# Substitutions in a minibinder against a DUF4202 domain-containing protein

The binder covered a surface of helices and loops on a DUF4202 domain-containing protein from Desulfobulbaceae. This surface combined an aspartate-rich loop, a longer loop of mixed charge and a cluster of aromatic side chains. All structures and binding effects described here were model predictions, and experiments might show otherwise.

Target sequence: MNTGRWLPLVDRFVAEAFADDDSGLNLRHLRRTLHWLLELDPGADEALQIAALAHDLQRAFRDDEPAARDGFLDPVFLDHHQERGGVIVADFLRREGADAALAERVRTLISRHEEGGTDEQNLLRDADSVSFFENNCDYFLRVLAAKEGPATVRAKFAWMFERIGSEPARRIARPWYEAALARLNGLETNR

Starting binder, 63 residues: KTYIKRQYLQMKRQAEGGSEEEQELFEQAEAVFKKYEATEDPEKKKELKKEFNKLFREMPGYF

Structure prediction before any mutation:
């Protein structure tokens, strides 16, 4: 494996941070995001690999998060999520002795992982979406559609798919997205 | 702070000034959290953790 010095420490940190999340979905999603990042770009460096593995770390540190008043896509929540996650990972790296350049590079990558911006942020965003369709749609369909409404779940699925910028990533995610939409349509017609 | 404690604090903040549903859900979650903190039996702690996580996930807007 072409892992650097810091990736194994970050994997342990993420696993420990989510140890009490009994769903296992957050940890699985993060590890699969790293998998898809490397499938999309086998040459991704350690900083980018760390960013993929840790991009949702804010979800284990929610004690300071704002209320998500506009559902899953609330821009105030998304901005907090991205910024806070970057800071948490960068602080961990610094505490472990990584140089400031690595920590700042990882912070910056995570700070825009939802929207993208640079080519690397777009790659991270695309890998994140692929993992979402691979691993997270079932929970949204089984649990969140009932709780928040099918229309809210449909909007999340559309946003996650439509933000994918590269054709290889779209090709991988498309069958999962279409299957998820079919299941969602079945929920809306189940009367 | 632990994962469970952070989630408890987030739930508390959301329920303060929140809807009746949010306040009622937090009351249930707070009772479970207090038992979790008071219990030393590892098997009971594990069950209370699962119960707390279920209630936390039911908060409006959580995902």
């Amino acid at each position: 494996m072409n892992t650097g010095r810091w990736l194994p420490l970050v994997d342990r940190f993420v696993a420990e941070a989510f140890a009490d999340d009994d769903s296992g979905l957050n940890l699985r999603h993060l590890r699969r995001t790293l998998h898809w990042l490397l499938e999309l770009d086998p040459g991704a460096d350690e900083a980018l690999q760390i960013a993929a593995l840790a991009h949702d770390l804010q979800r284990a540190f929610r004690d300071d998060e704002p209320a998500a008043r506009d559902g899953f896509l609330d821009p105030v929540f998304l901005d907090h999520h991205q910024e806070r996650g970057g800071v948490i990972v960068a602080d961990f790296l610094r505490r472990e002795g990584a140089d400031a350049a690595l920590a700042e590079r990882v912070r910056t990558l995570i700070s825009r992982h939802e929207e993208g911006g640079t080519d690397e942020q777009n790659l991270l965003r695309d890998a994140d979406s692929v993992s979402f369709f691979e691993n997270n749609c079932d929970y949204f369909l089984r649990v969140l559609a009932a709780k928040e409404g099918p229309a809210t779940v449909r909007a999340k699925f559309a946003w996650m798919f439509e933000r994918i910028g590269s054709e290889p990533a779209r090709r991988i995610a498309r069958p999962w997205y279409e299957a998820a939409l079919a299941r969602l349509n079945g929920l809306e017609t189940n009367r | 702070k632990t994962y469970i404690k952070r989630q408890y604090l987030q739930m508390k903040r959301q329920a303060e000034g929140g809807s009746e549903e949010e306040q009622e859900l937090f009351e249930q979650a707070e009772a479970v959290f207090k038992k979790y903190e008071a219990t030393e039996d590892p098997e009971k702690k594990k069950e209370l953790k699962k119960e707390f996580n279920k209630l936390f996930r039911e908060m409006p807007g959580y995902f």

In the starting design, binder helix 1 lay along target Ala60 to Glu65, and helix 3 formed salt bridges with target Asp20, Asp21 and Asp22. The binder's C-terminal tail placed its Phe63 among target Phe72, Phe77 and Phe140. This design served as the current lead until a mutant surpassed it.

## 1. Leu9→Ile/Pro60→Gln

Leu9→Ile/Pro60→Gln had a strongly negative predicted effect. Binder Leu9 had rested against target Asp63, while Pro60 in the tail had only grazed target Glu148. The mutant could not be placed reliably. A β-branched residue may have disturbed helix 1, or losing proline may have loosened the tail.

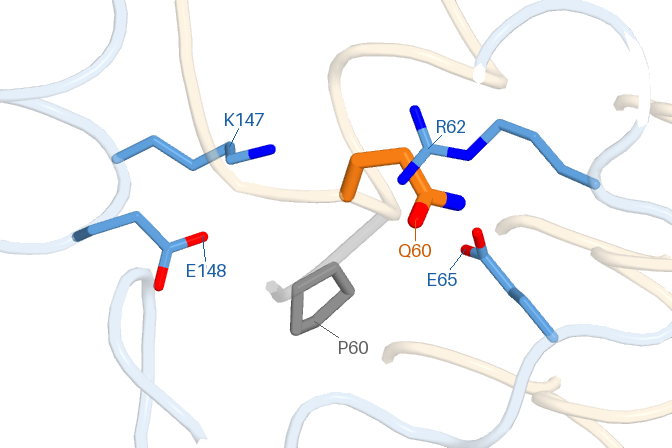
Pro60→Gln is overlaid on the earlier pose near target Lys147 and Glu148, with the old side chain gray, the new one orange and target residues blue. In every panel, a dashed line is a polar contact in that particular model; only those that persist from model to model count as bonds in the text.

## 2. Gln10→Leu/Gly61→Ala

For Gln10→Leu/Gly61→Ala, the predicted effect was strongly negative. Binder Gln10 had lain against target Arg62 and Glu65, and the backbone of binder Gly61 had hydrogen-bonded to target Glu148. No dependable binding arrangement emerged. Leucine offers no polar group to those charged neighbours, although the tail substitution could equally have been responsible.

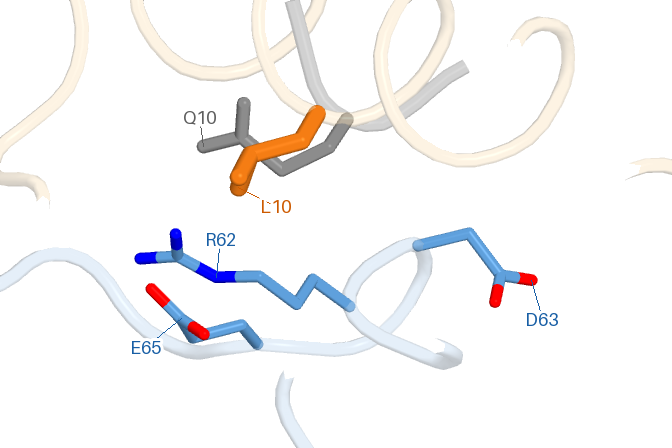
Gln10→Leu is shown with target Arg62, Asp63 and Glu65.

## 3. Gln10→Trp/Gly61→Asn

Gln10→Trp/Gly61→Asn had a positive predicted effect and became the current lead. Binder Trp10 kept the contacts with target Arg62 and Glu65 and added a hydrogen bond to the latter, as suits a broad ring bearing an NH donor. Binder Asn61 touched target Gly71, and its backbone bonded to target Arg62 instead of Glu148.

Elsewhere, binder Arg6 and Gln7 gained hydrogen bonds to the target backbone, while two bonds to target Lys147 and the contact between binder Ile4 and target Asp20 disappeared. Neither substitution could be credited alone.

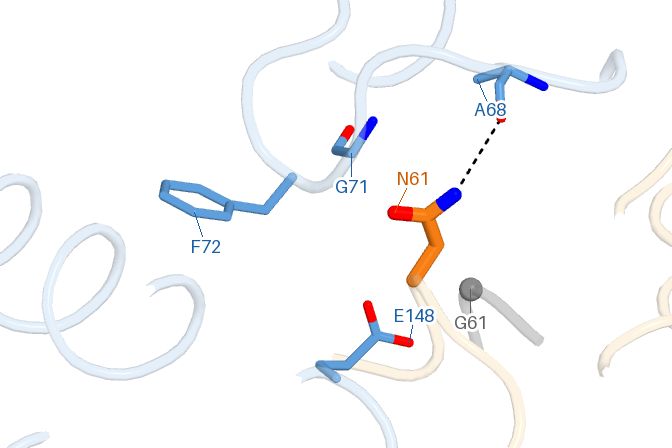
Gly61→Asn is shown with target Gly71, Phe72 and Glu148.

## 4. Arg57→His/Tyr62→Arg

The predicted effect of Arg57→His/Tyr62→Arg was negative. In helix 3, the shorter, largely neutral histidine kept a backbone bond to target Tyr139 but lost the salt bridges to target Asp21 and Asp22. In the tail, a tyrosine that had contacted target Asn26 and Tyr139 gave way to an arginine close to target Arg62. Both lost attraction and new repulsion plausibly contributed.

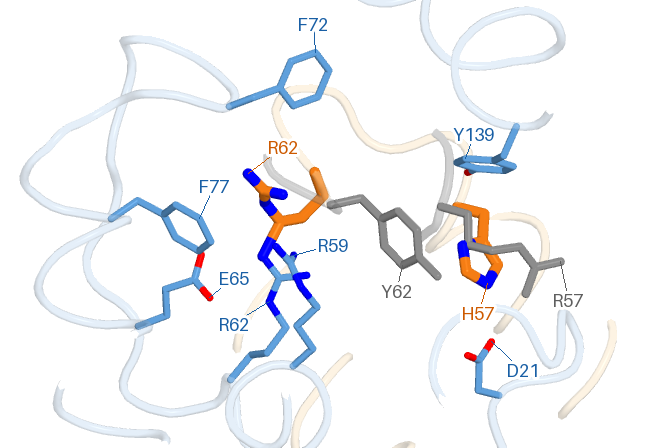
Arg57→His/Tyr62→Arg is shown with target Asp21, Arg62, Phe77 and Tyr139.

## 5. Gly18→Asn

Gly18→Asn was essentially neutral in its predicted effect and was not retained. This binder loop position brushed target Arg69 as glycine and target Ala68 as asparagine. Although nearby binder Gln14 changed partners, position 18 seemed too peripheral to matter much.

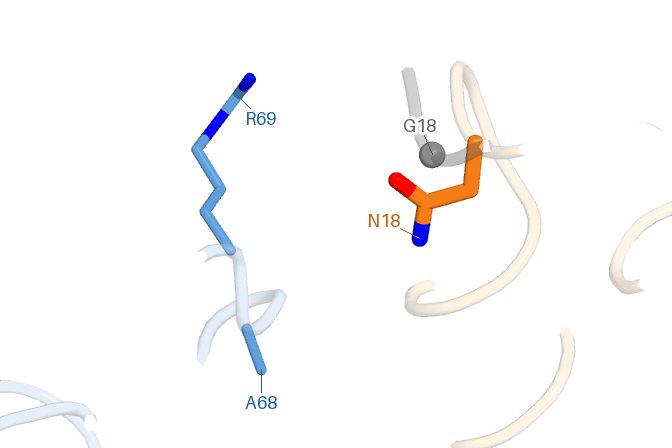
Gly18→Asn is shown beside target Ala68 and Arg69.

## 6. Glu58→Trp/Phe63→Gln

Glu58→Trp/Phe63→Gln produced a negative predicted effect. Binder Trp58, in helix 3, kept contact with target Lys147 and also reached Val143. Binder Gln63 stayed against target Phe140 and added Phe72 and Leu144, but a polar amide was probably a poor match for these hydrophobic neighbours. Binder Arg13, Gln14 and Glu16 also lost contacts with the target's longer loop.

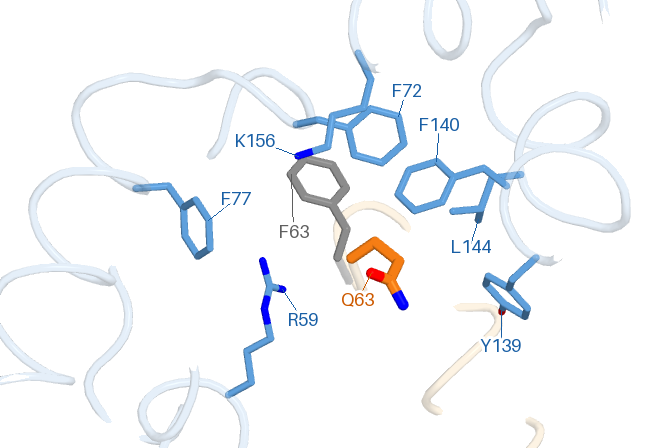
Phe63→Gln is shown among target Phe72, Phe140 and Leu144.

## 7. Glu16→Phe/Glu58→Ser

With Glu16→Phe/Glu58→Ser, the predicted effect was strongly negative. Binder Glu16, in a loop, had bonded through its backbone to target Arg69, and binder Glu58 had leaned on target Lys147. The mutant's position on the target was uncertain. Removing two acidic groups near basic target residues may have weakened electrostatic attraction.

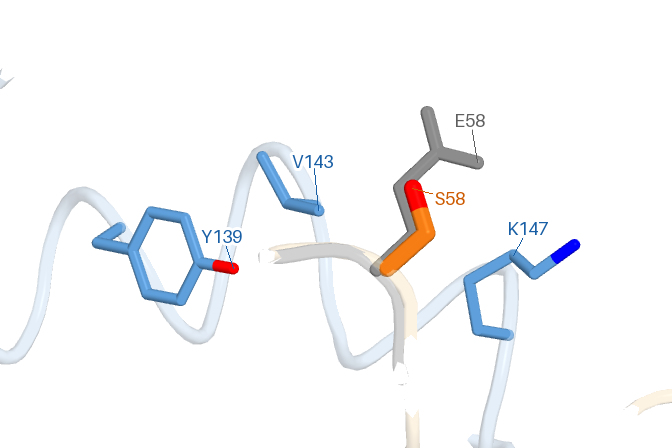
Glu58→Ser is overlaid on the earlier pose near target Tyr139, Val143 and Lys147.

## 8. Arg13→Val/Glu22→Lys

Arg13→Val/Glu22→Lys had a large negative predicted effect. Binder Arg13 had reached from helix 1 to the backbone of target Asp63 and Glu65, whereas Glu22 in helix 2 had scarcely met target Arg69. No reliable complex was obtained. Valine cannot make arginine's side-chain hydrogen bonds, a likely cost, though the charge reversal may also have mattered.

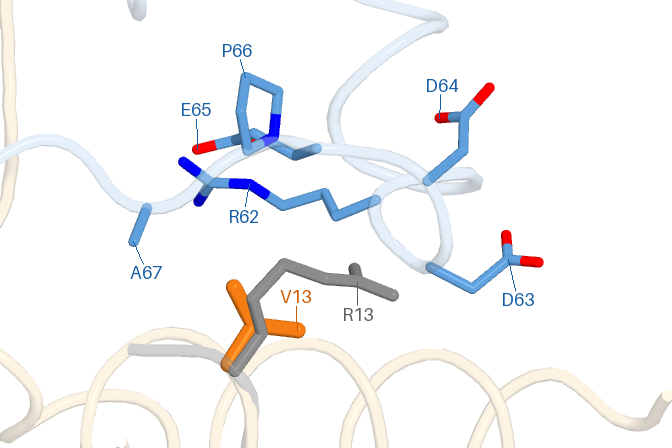
Arg13→Val is overlaid on the earlier pose beside target Asp63, Glu65 and Pro66.

## 9. Pro60→Met/Phe63→Tyr

The predicted effect of Pro60→Met/Phe63→Tyr was strongly negative. Binder Pro60 had contacted target Glu148, and binder Phe63 had contacted target Phe140; the new contacts could not be assigned with confidence. As in mutant 1, removing proline may have made the tail too flexible, while tyrosine may have brought a hydroxyl into nonpolar surroundings.

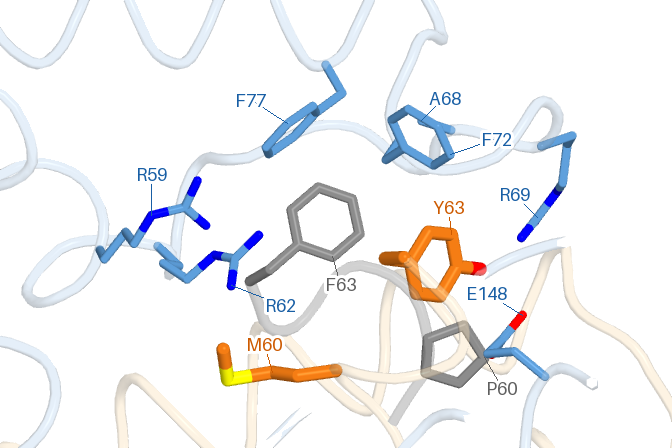
Pro60→Met/Phe63→Tyr is overlaid on the earlier pose near target Phe72, Phe77 and Glu148.

## 10. Lys50→Gln/Phe63→Leu

Lys50→Gln/Phe63→Leu gave a positive predicted effect, and both substitutions joined Trp10 and Asn61 in the current lead. Position 50, in helix 3, only skimmed target Asp22 before and after. Binder Leu63 retained the contact with target Phe140 and the backbone bond to target Arg59, and additionally met target Leu25, Asn136 and Tyr139. Binder Tyr62 gained a hydrogen bond to target Asp21. These changes suggested that a compact hydrophobic side chain fitted better at the terminus, although leucine was not tested alone.

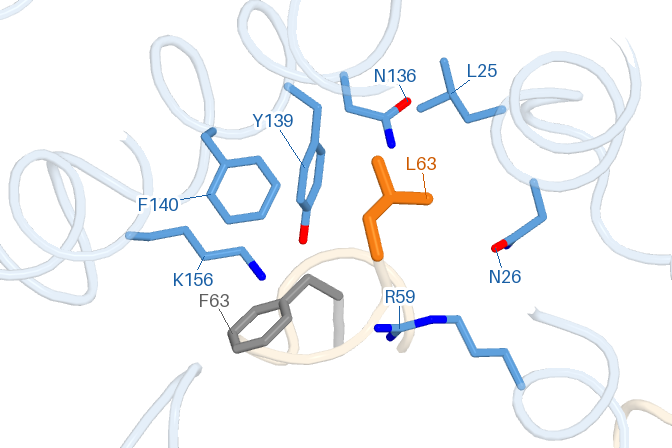
Phe63→Leu is shown among target Leu25, Asn136, Tyr139 and Phe140.

## 11. Arg6→Tyr/Gln14→Tyr

Arg6→Tyr/Gln14→Tyr was strongly negative in its predicted effect. On binder helix 1, Arg6 had hydrogen-bonded to the backbone of target Ala60, and Gln14 to that of target Pro66 and Ala68. The mutant lacked a trustworthy placement. Rigid rings probably could not reproduce the reach of these flexible polar side chains.

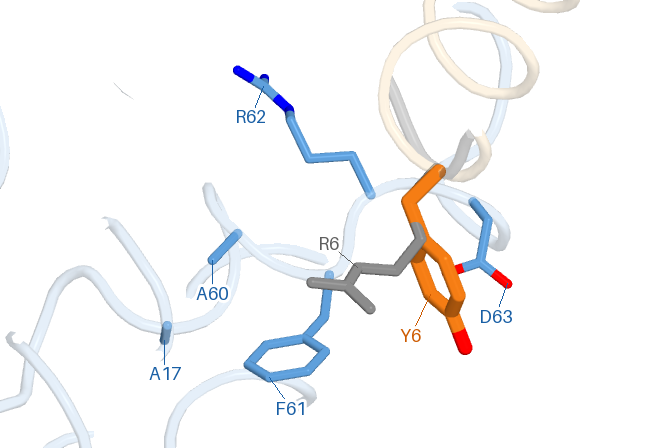
Arg6→Tyr is overlaid on the earlier pose near target Ala60, Phe61 and Asp63.

## 12. Arg6→Glu/Arg57→Asp

For Arg6→Glu/Arg57→Asp, the predicted effect was large and negative. Binder Arg6 had lain beside target Asp63, and binder Arg57 had formed a salt bridge with target Asp22. The resulting complex was too uncertain to inspect, but both reversals put acidic groups at positions facing target aspartates, making repulsion a likely cause.

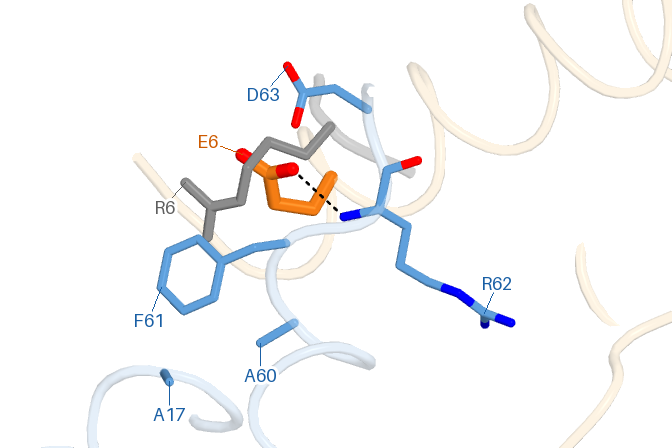
Arg6→Glu is shown with target Ala60, Phe61 and Asp63.

## 13. Tyr62→Asp/Leu63→Ala

Tyr62→Asp/Leu63→Ala had a strongly negative predicted effect. Binder Asp62 formed a salt bridge with target Arg62 but gave up tyrosine's hydrogen bonds to target Asp21 and Ser23 and its contact with Tyr139. Binder Ala63 still touched target Phe140 but no longer reached Leu25, Asn136 or Tyr139. The new charge pair apparently could not compensate for the smaller side chains.

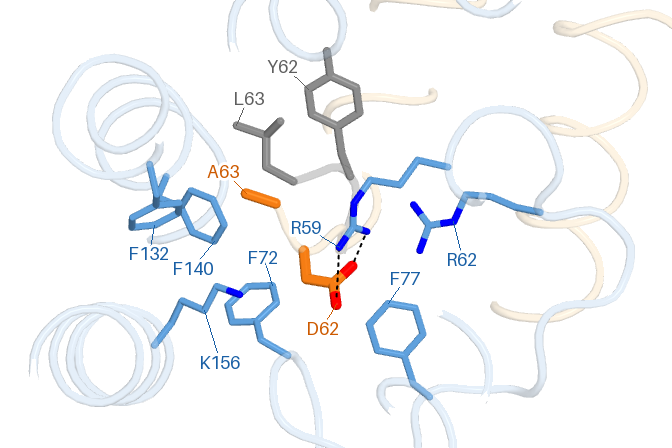
Tyr62→Asp/Leu63→Ala is shown near target Arg62, Phe77 and Phe140, with the old binder overlaid on the new pose.

## 14. Ile4→Ala

The predicted effect of Ile4→Ala was positive, and the substitution was added to the current lead. Neither residue at this helix 1 position made a persistent contact with the target, so the contacts did not explain the gain. Alanine's greater helix propensity was one possible reason.

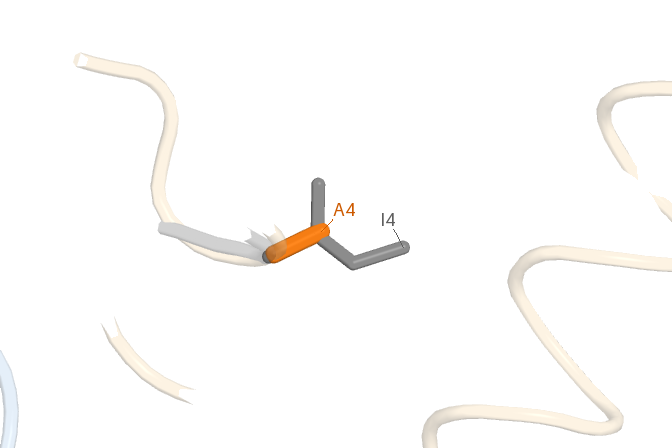
Ile4→Ala is shown with no target residue close enough to draw.

## 15. Phe56→Arg/Leu63→Asn

Phe56→Arg/Leu63→Asn brought a strongly negative predicted effect. Binder Phe56, in helix 3, had lightly touched target Asp21, and arginine found no lasting partner. Binder Asn63 met target Leu144 instead of Leu25, Asn136 and Tyr139, and binder Arg57 lost a salt bridge to target Asp21. The polar terminal side chain echoed mutant 6, but replacing phenylalanine may also have disturbed the binder's own packing.

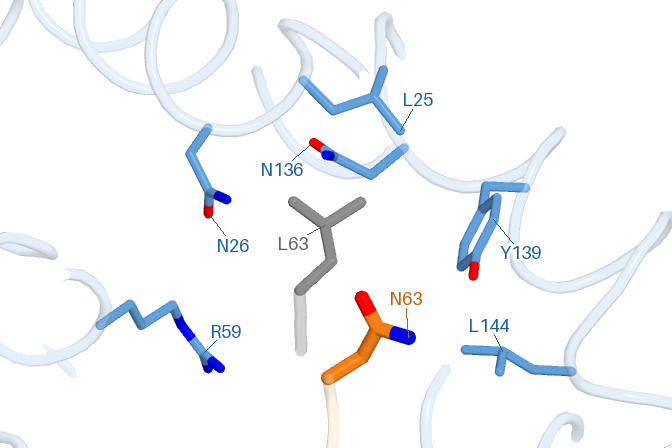
Leu63→Asn is shown with target Leu25, Asn136, Tyr139 and Leu144.

## Final design and target preferences

Mutant 14 was the best design overall. It carried Ile4→Ala/Gln10→Trp/Lys50→Gln/Gly61→Asn/Phe63→Leu, with a strongly positive predicted effect relative to the start and a confidently modelled interface.

Final binder: KTYAKRQYLWMKRQAEGGSEEEQELFEQAEAVFKKYEATEDPEKKKELKQEFNKLFREMPNYL

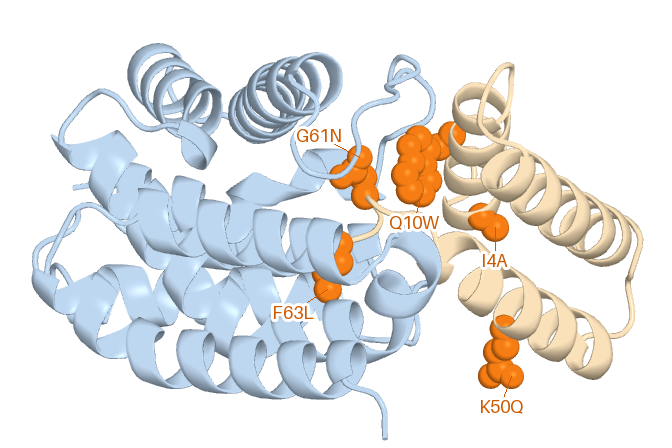
The final complex is shown with the target pale blue, the binder pale orange and side chains that differ from the start as orange spheres.

The predictions favored hydrogen-bond donors along binder helix 1, where Arg6, Trp10, Arg13 and Gln14 engaged target Ala60 to Arg69, often through the target's backbone. Alanine was preferred to isoleucine at binder position 4. On helix 3, basic Lys49 and Arg57 complemented target Asp20 to Asp22, and acidic Glu58 paired with target Lys147. The favored tail kept Pro60, made backbone bonds through Asn61, offered a ring and hydroxyl at Tyr62, and ended in hydrophobic Leu63 against target Leu25 and Tyr139.

Although mostly drawn from paired substitutions, the predictions argued against placing acidic residues opposite the target's aspartates, replacing the flexible donors at binder positions 6, 13 and 14, removing the tail's proline, or ending the binder with a polar or very small side chain.